# Designing a minibinder for a TipAS domain

The target is a TipAS antibiotic-recognition domain-containing protein from Enterobacteriaceae.

Target sequence: MHAAEPQMVEQTGVTPAIIAYITEAFAESKLAIWARYLDEEEMAFTRQHYFDRLQEWPALVAKLHQACREGVAPDSASGQALARAWLELFQSYAGTRPQTLQKFRRAMEQEPHLMKGTG

Starting binder sequence: SRERAREEIRKVRRALRKTVKYLSRLLEKQLKREEEERRRRRRRRRRRDEDEEDAEEAADLLRIALAELLSLMEDVEEALALRRALSAD

Backbone model:
């Protein structure tokens, strides 16, 4: 049992339930942004596989946050297992083709301004 | 109930700031380790252009894989902005 201070019990805040709520609420907005950069075939692949494994992201984010709080060394075996799990899940919807990954990179670089401008 | 949900989302925002930096370090180490492992397995010296291409791909993968968590941060900010607008009106 952890001997964390009372305010630390809720500071994780990063529970699977909260992450699932946010992820589901904005999934279509994210896909709509990617549609501006991916071709039709790439978009169909990404849309299918993003939703197929969407349920796995909340638990993975929570594990990542917990490892961060526990000070798990990035170069440790367990830290690197987390990194591999993250990359594998990301690549499951983004694929591994350099051409496609560059489109995701461009979307990331250019669209944060557009999203902030709407808020 | 809506006010409690908003408080929980703010906690997620605060926690994710630290988690983004941590994830960046995790991915950097993993991708560098994979690059070193590939170099050690080869029996012949790699050409300079091949090493440069591998490094560029790894950097792209790092940035894009990190983008998933950064995108979650933007979703959190948008959720908070929407709740503030609804409360004000």
């Amino acid at each position: 049992m952890h001997a964390a201070e009372p305010q630390m019990v809720e500071q994780t805040g990063v529970t699977p339930a909260i992450i699932a709520y946010i992820t589901e609420a904005f999934a279509e907005s994210k896909l709509a942004i990617w549609a501006r950069y991916l071709d039709e075939e790439e978009m169909a692949f990404t849309r299918q596989h993003y939703f197929d494994r969407l349920q796995e992201w909340p638990a993975l984010v929570a594990k990542l946050h917990q490892a961060c709080r526990e000070g798990v060394a990035p170069d440790s075996a367990s830290g690197q297992a987390l990194a591999r799990a993250w990359l594998e899940l990301f690549q499951s919807y983004a694929g591994t083709r350099p051409q496609t990954l560059q489109k995701f990179r461009r979307a990331m670089e250019q669209e944060p301004h557009l999203m902030k401008g709407t808020g | 109930s809506r006010e409690r949900a908003r408080e929980e989302i703010r906690k997620v925002r605060r926690a994710l700031r630290k988690t983004v930096k941590y994830l960046s370090r995790l991915l950097e180490k993993q991708l560098k380790r994979e690059e070193e492992e590939r170099r050690r397995r080869r029996r012949r010296r790699r050409r300079r252009d091949e090493d440069e291409e591998d490094a560029e791909e790894a950097a792209d993968l790092l940035r894009i894989a990190l983008a998933e968590l950064l995108s979650l941060m933007e979703d959190v900010e948008e959720a908070l902005a929407l709740r503030r607008a609804l409360s004000a009106d």

All structures and binding effects described here are computational predictions, with no experimental measurements behind them.

## E78A

E78, on the binder's second helix, rests against target F26. What happens when it becomes alanine?

The substitution is predicted to be tolerated, and the parent sequence stays as it is. A78 still reaches F26, which suggests that this contact does not need a long, acidic side chain.

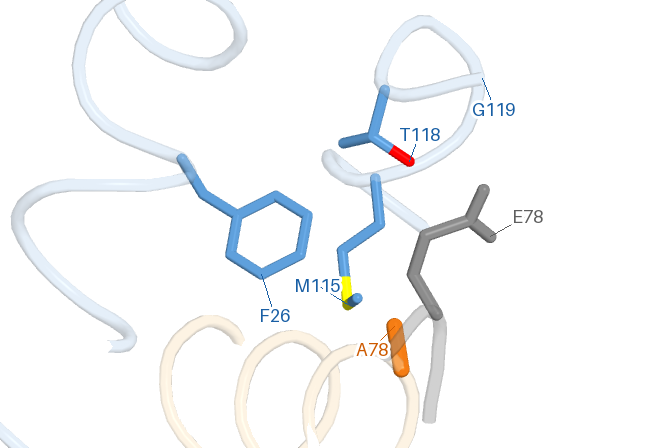
E78A near target F26 and M115, with the old side chain in gray, the new one in orange and target residues in blue. Dashes in these pictures mark polar contacts in a single prediction; only those that persist from model to model count as bonds in the text.

## L69S

Binder L69, in helix 2, touches target W86. How does a small, polar serine fare here?

The modelled interaction is about as strong as before, so the parent is retained. S69 makes no lasting target contact, but binder A65 now leans on W86 in place of F90 and may partly compensate.

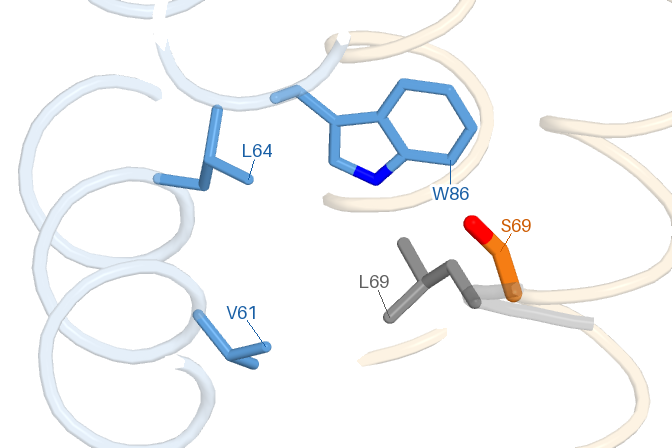
L69S with target V61, L64 and W86.

## A67R

A67, in binder helix 2, lies against target M108. What does arginine do in its place?

This variant is predicted to bind worse and is dropped. R67 reaches target M108 and E109 but forms no salt bridge, while binder Y22, Q30 and I64 each lose an interaction. The long side chain may disturb how both helices sit.

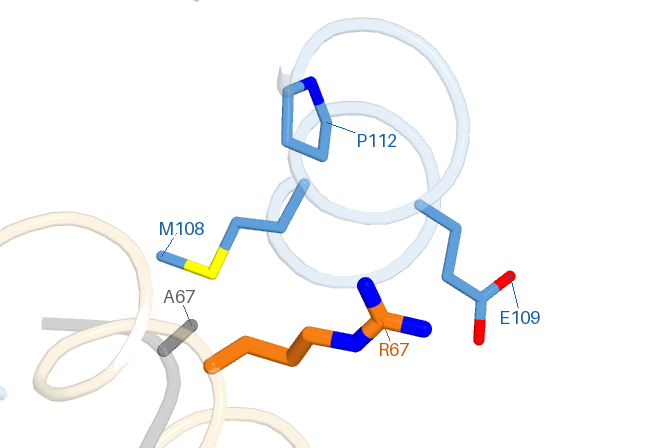
A67R with target M108, E109 and P112.

## A81R

Binder A81, late in helix 2, has no consistent contact with the target. Does changing it to arginine matter?

A81R is predicted to be advantageous and joins the parent sequence. R81 makes no regular contact either, although binder E68 now sits against target Y93. The contacts offer no clear explanation for the gain.

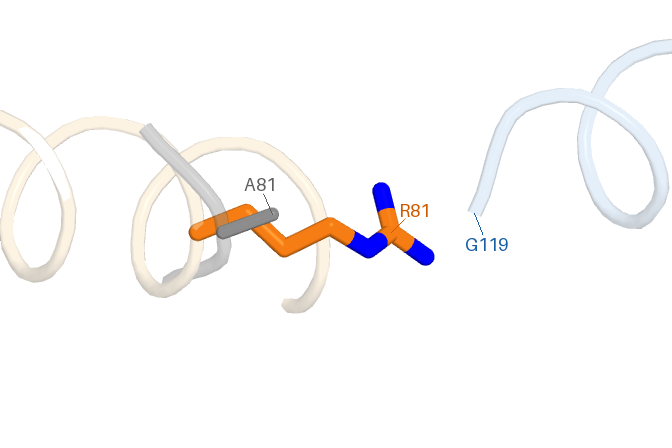
A81R with target G119.

## L26K and S71N

L26, in binder helix 1, touches target P74 and G79, and its backbone hydrogen-bonds to Q80. Binder S71, in helix 2, hydrogen-bonds to target K30. What follows when they become lysine and asparagine?

The variant is expected to be a much weaker binder and is discarded. It cannot be placed reliably on the target, so its contacts are unknown. Lysine may suit the snug, uncharged site poorly, but asparagine could also be responsible.

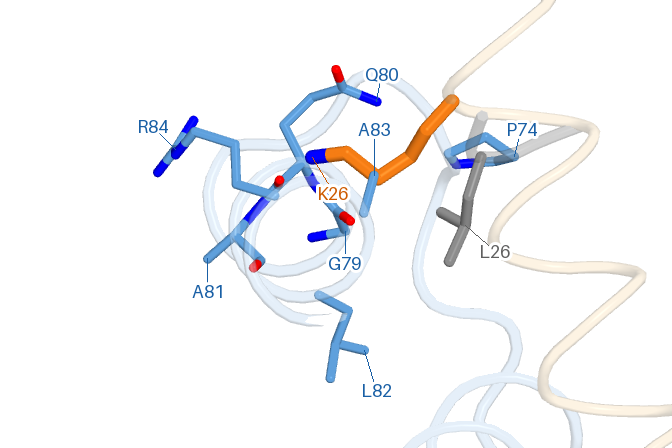
L26K, overlaid on the parent's pose, with target P74, G79, Q80 and A83.

## R63F and E74A

In binder helix 2, R63 lies near target R105, which is also positively charged, and E74 touches target M115. What is the effect of phenylalanine and alanine at these positions?

The modelled interaction gets stronger, and both substitutions enter the parent sequence. F63 lies against target R105, M108 and E109, and A74 still meets M115, though binder E68 loses its salt bridge to target K30. Trading charge repulsion for aromatic contact is a plausible reason, but the two effects cannot be separated.

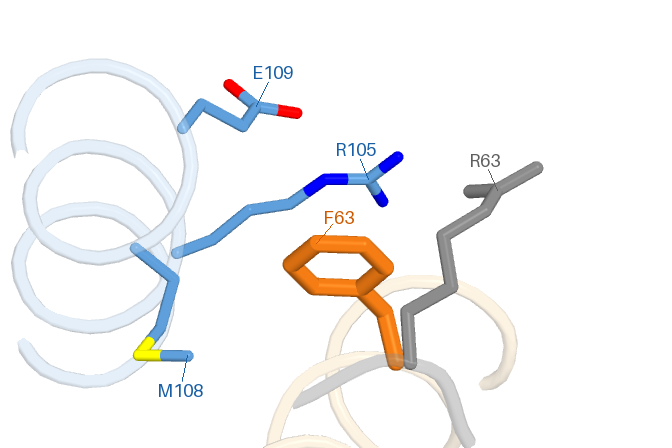
R63F with target R105, M108 and E109.

## I64A

Binder I64, in helix 2, contacts target F90, F104 and R105. How does shortening it to alanine affect the complex?

This variant is predicted to bind better and becomes the parent sequence. A64 keeps the same partners. Binder D60 gains target Q102, L61 gains L101, and E68 recovers its salt bridge to K30, while F63 leaves M108 and E109. The smaller side chain probably lets the helix settle more comfortably.

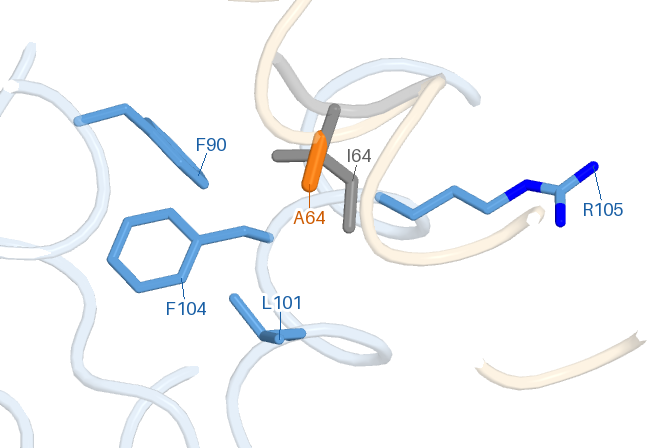
I64A with target F90, L101, F104 and R105.

## I9A and L26Y

In binder helix 1, I9 only grazes target I18 and I22, while L26 sits against P74 and G79, its backbone bonded to Q80. What do alanine at 9 and tyrosine at 26 bring?

The pair is predicted to be severely damaging and is not kept. A9 has no stable contact. Y26 additionally reaches target L64 and hydrogen-bonds to the V72 backbone, but the Q80 bond disappears, and binder E8 and V12 lose target I18. The ring may displace helix 1. Both variants that replace L26 fare badly, although each carries another substitution.

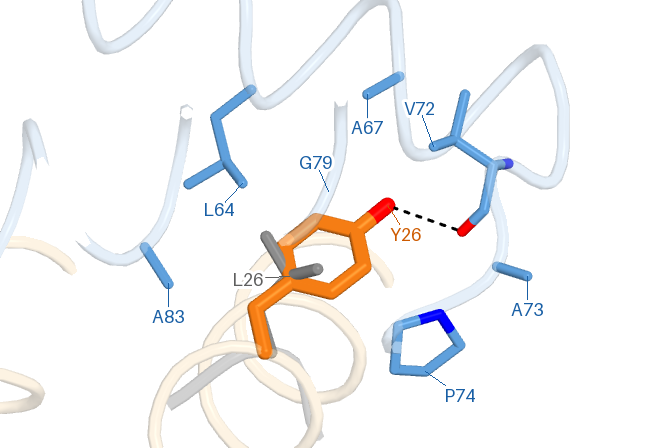
L26Y with target L64, V72, P74 and G79.

## F63Y and E68Y

In binder helix 2, F63 touches target R105. Binder E68 forms a salt bridge with target K30, hydrogen-bonds to Y93 and rests against W57 and W86. What if both become tyrosine?

Predicted binding hardly changes, and the parent stands. Y63 keeps R105. Y68 nestles among target K30, Y50, W57, W86 and Y93, with a hydrogen bond to Y50. Its aromatic contacts may offset the lost salt bridge and some contacts lost along helix 1.

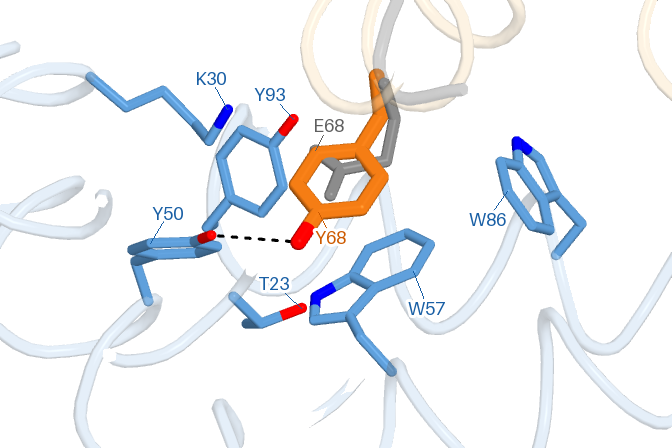
E68Y with target K30, Y50, W57, W86 and Y93.

## T19Y

T19, in binder helix 1, touches target L64 and hydrogen-bonds to H65. How does the interface respond to tyrosine?

The modelled interaction gets far weaker, so threonine stays. The binder shifts, and Y19 meets target A67, C68 and P74 and bonds to the V72 backbone, all partners of binder Y22 in the parent. The H65 bond is lost. Tyrosine seems too large for threonine's place.

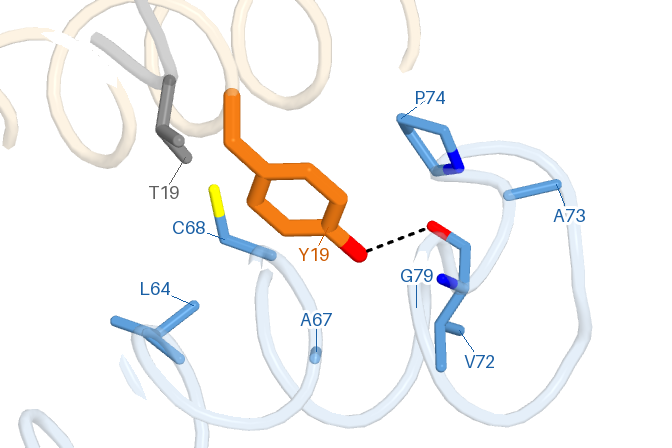
T19Y, with the parent binder overlaid on the variant's pose, beside target L64, A67, C68, V72 and P74.

## Y22R

Binder Y22, in helix 1, contacts target L64, A67, C68 and P74 and hydrogen-bonds to the V72 backbone. What comes of substituting arginine?

The variant is predicted to bind much worse and is set aside. No trustworthy binding arrangement emerges. Arginine can donate hydrogen bonds, but it probably cannot replace an aromatic ring in such nonpolar surroundings.

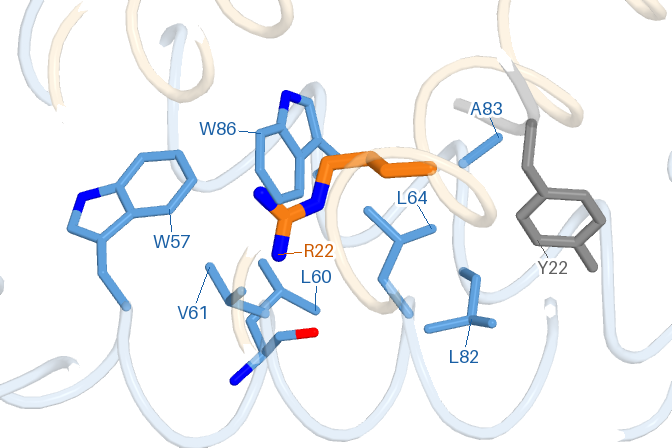
Y22R, overlaid on the parent's pose, with target W57, L64, A83 and W86.

## L82R

Binder L82, toward the end of helix 2, just brushes target F26. What does arginine change?

L82R is predicted to be tolerated, without displacing the parent. R82 lies along F26. At this edge of the interface, its charged tip can presumably stay in water.

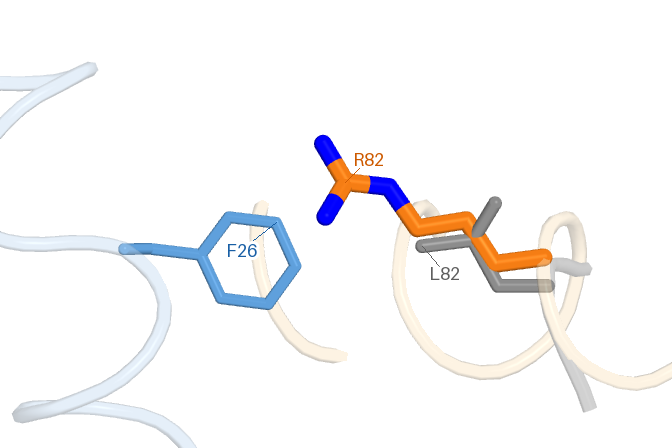
L82R with target F26.

## E8Q

E8, early in binder helix 1, touches target I18. What happens when glutamine removes its charge?

Binding is expected to stay about the same, and the parent keeps E8. Q8 also touches I18, so the contact appears not to depend on charge.

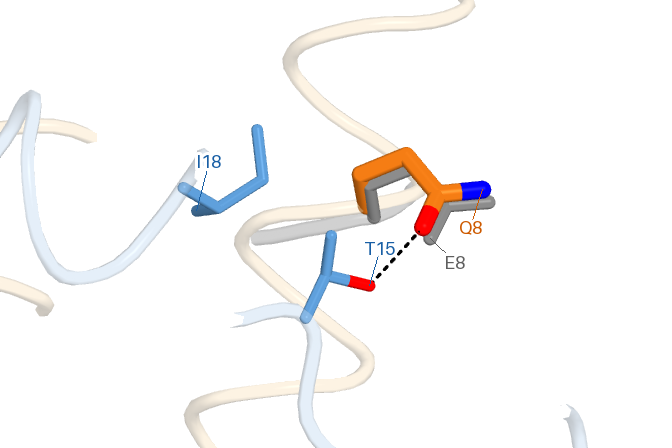
E8Q with target T15 and I18.

## R33Y

Binder R33, in helix 1, brings its positive charge close to target R84. How does tyrosine compare?

The variant is predicted to bind much as the parent does and is not adopted. Y33 removes the clash of charges but finds no regular partner. Relieving repulsion alone seems to offer little here.

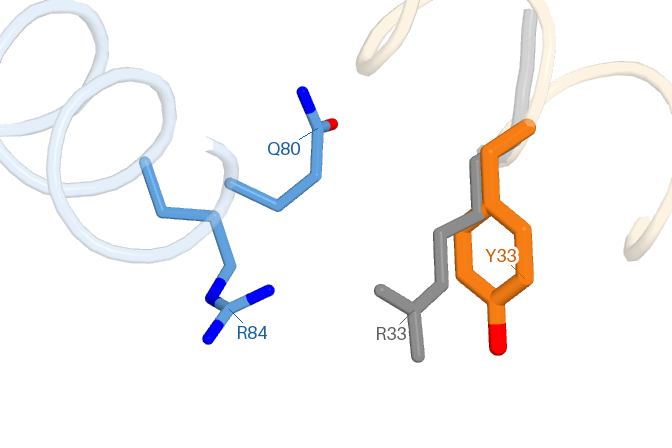
R33Y with target Q80 and R84.

## L23Y and R25V

In binder helix 1, L23 contacts target L64 and W86, and R25 touches target P74. What results from tyrosine at 23 and valine at 25?

The combination is predicted to be highly damaging, and neither substitution carries forward. The binder's placement becomes too uncertain to assign contacts. Tyrosine may crowd leucine's hydrophobic site, and valine favors helices less than arginine does, so either could contribute.

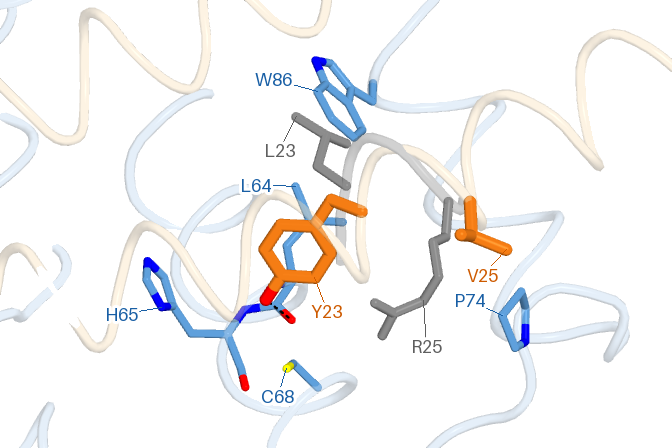
L23Y and R25V with target L64, H65, P74 and W86.

## V12Q

V12, in binder helix 1, rests against target I18. What does glutamine do here?

This variant is expected to be a weaker binder, so valine remains. Q12 leaves I18 to touch target G13 and hydrogen-bond to its backbone, while binder K11 loses G13. An exposed hydrogen bond probably does not repay the lost hydrophobic contact.

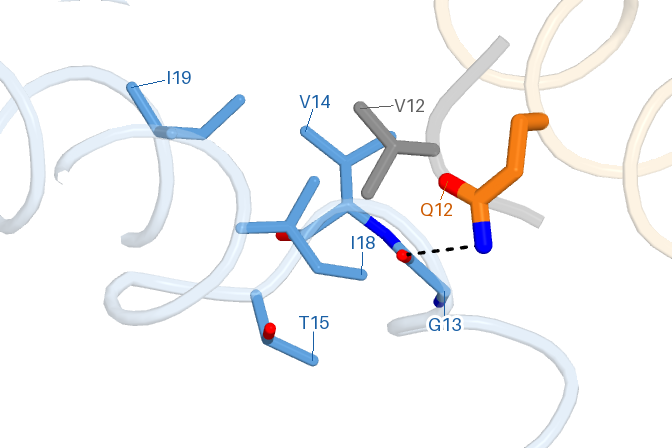
V12Q with target G13, V14 and I18.

## The resulting design

The best design carries R63F, I64A, E74A and A81R. It is predicted to bind far better than the starting sequence, with a confidently modelled interface.

Final binder sequence: SRERAREEIRKVRRALRKTVKYLSRLLEKQLKREEEERRRRRRRRRRRDEDEEDAEEAADLLFAALAELLSLMADVEEALRLRRALSAD

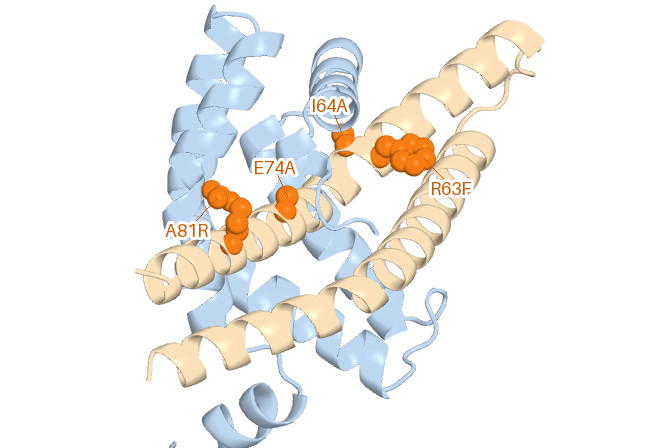
The final complex, with the target in pale blue, the binder in pale orange and side chains that differ from the start as orange spheres.

## What this target wants

On binder helix 1, the predictions favor nonpolar V12 against target I18, compact T19 beside H65, and aromatic Y22 among L64, A67, C68 and P74. Binder leucines at 23 and 26 also look worth keeping, though they are changed only alongside other residues.

On helix 2, they favor alanine at 64, against target F90 and F104, and alanine over arginine at 67, against M108. Phenylalanine at 63, beside target R105, is favored together with alanine at 74. Binder position 68 appears to accept glutamate or tyrosine near target K30 and W86. Arginine at 81 helps for unclear reasons, while positions 8, 33, 69, 78 and 82 tolerate the replacements tried.

The models argue against extra bulk or charge in the middle of helix 1, and against trading a hydrophobic contact for an exposed hydrogen bond. A side chain that touches more of the target brings no predicted benefit if it unsettles the helices around it.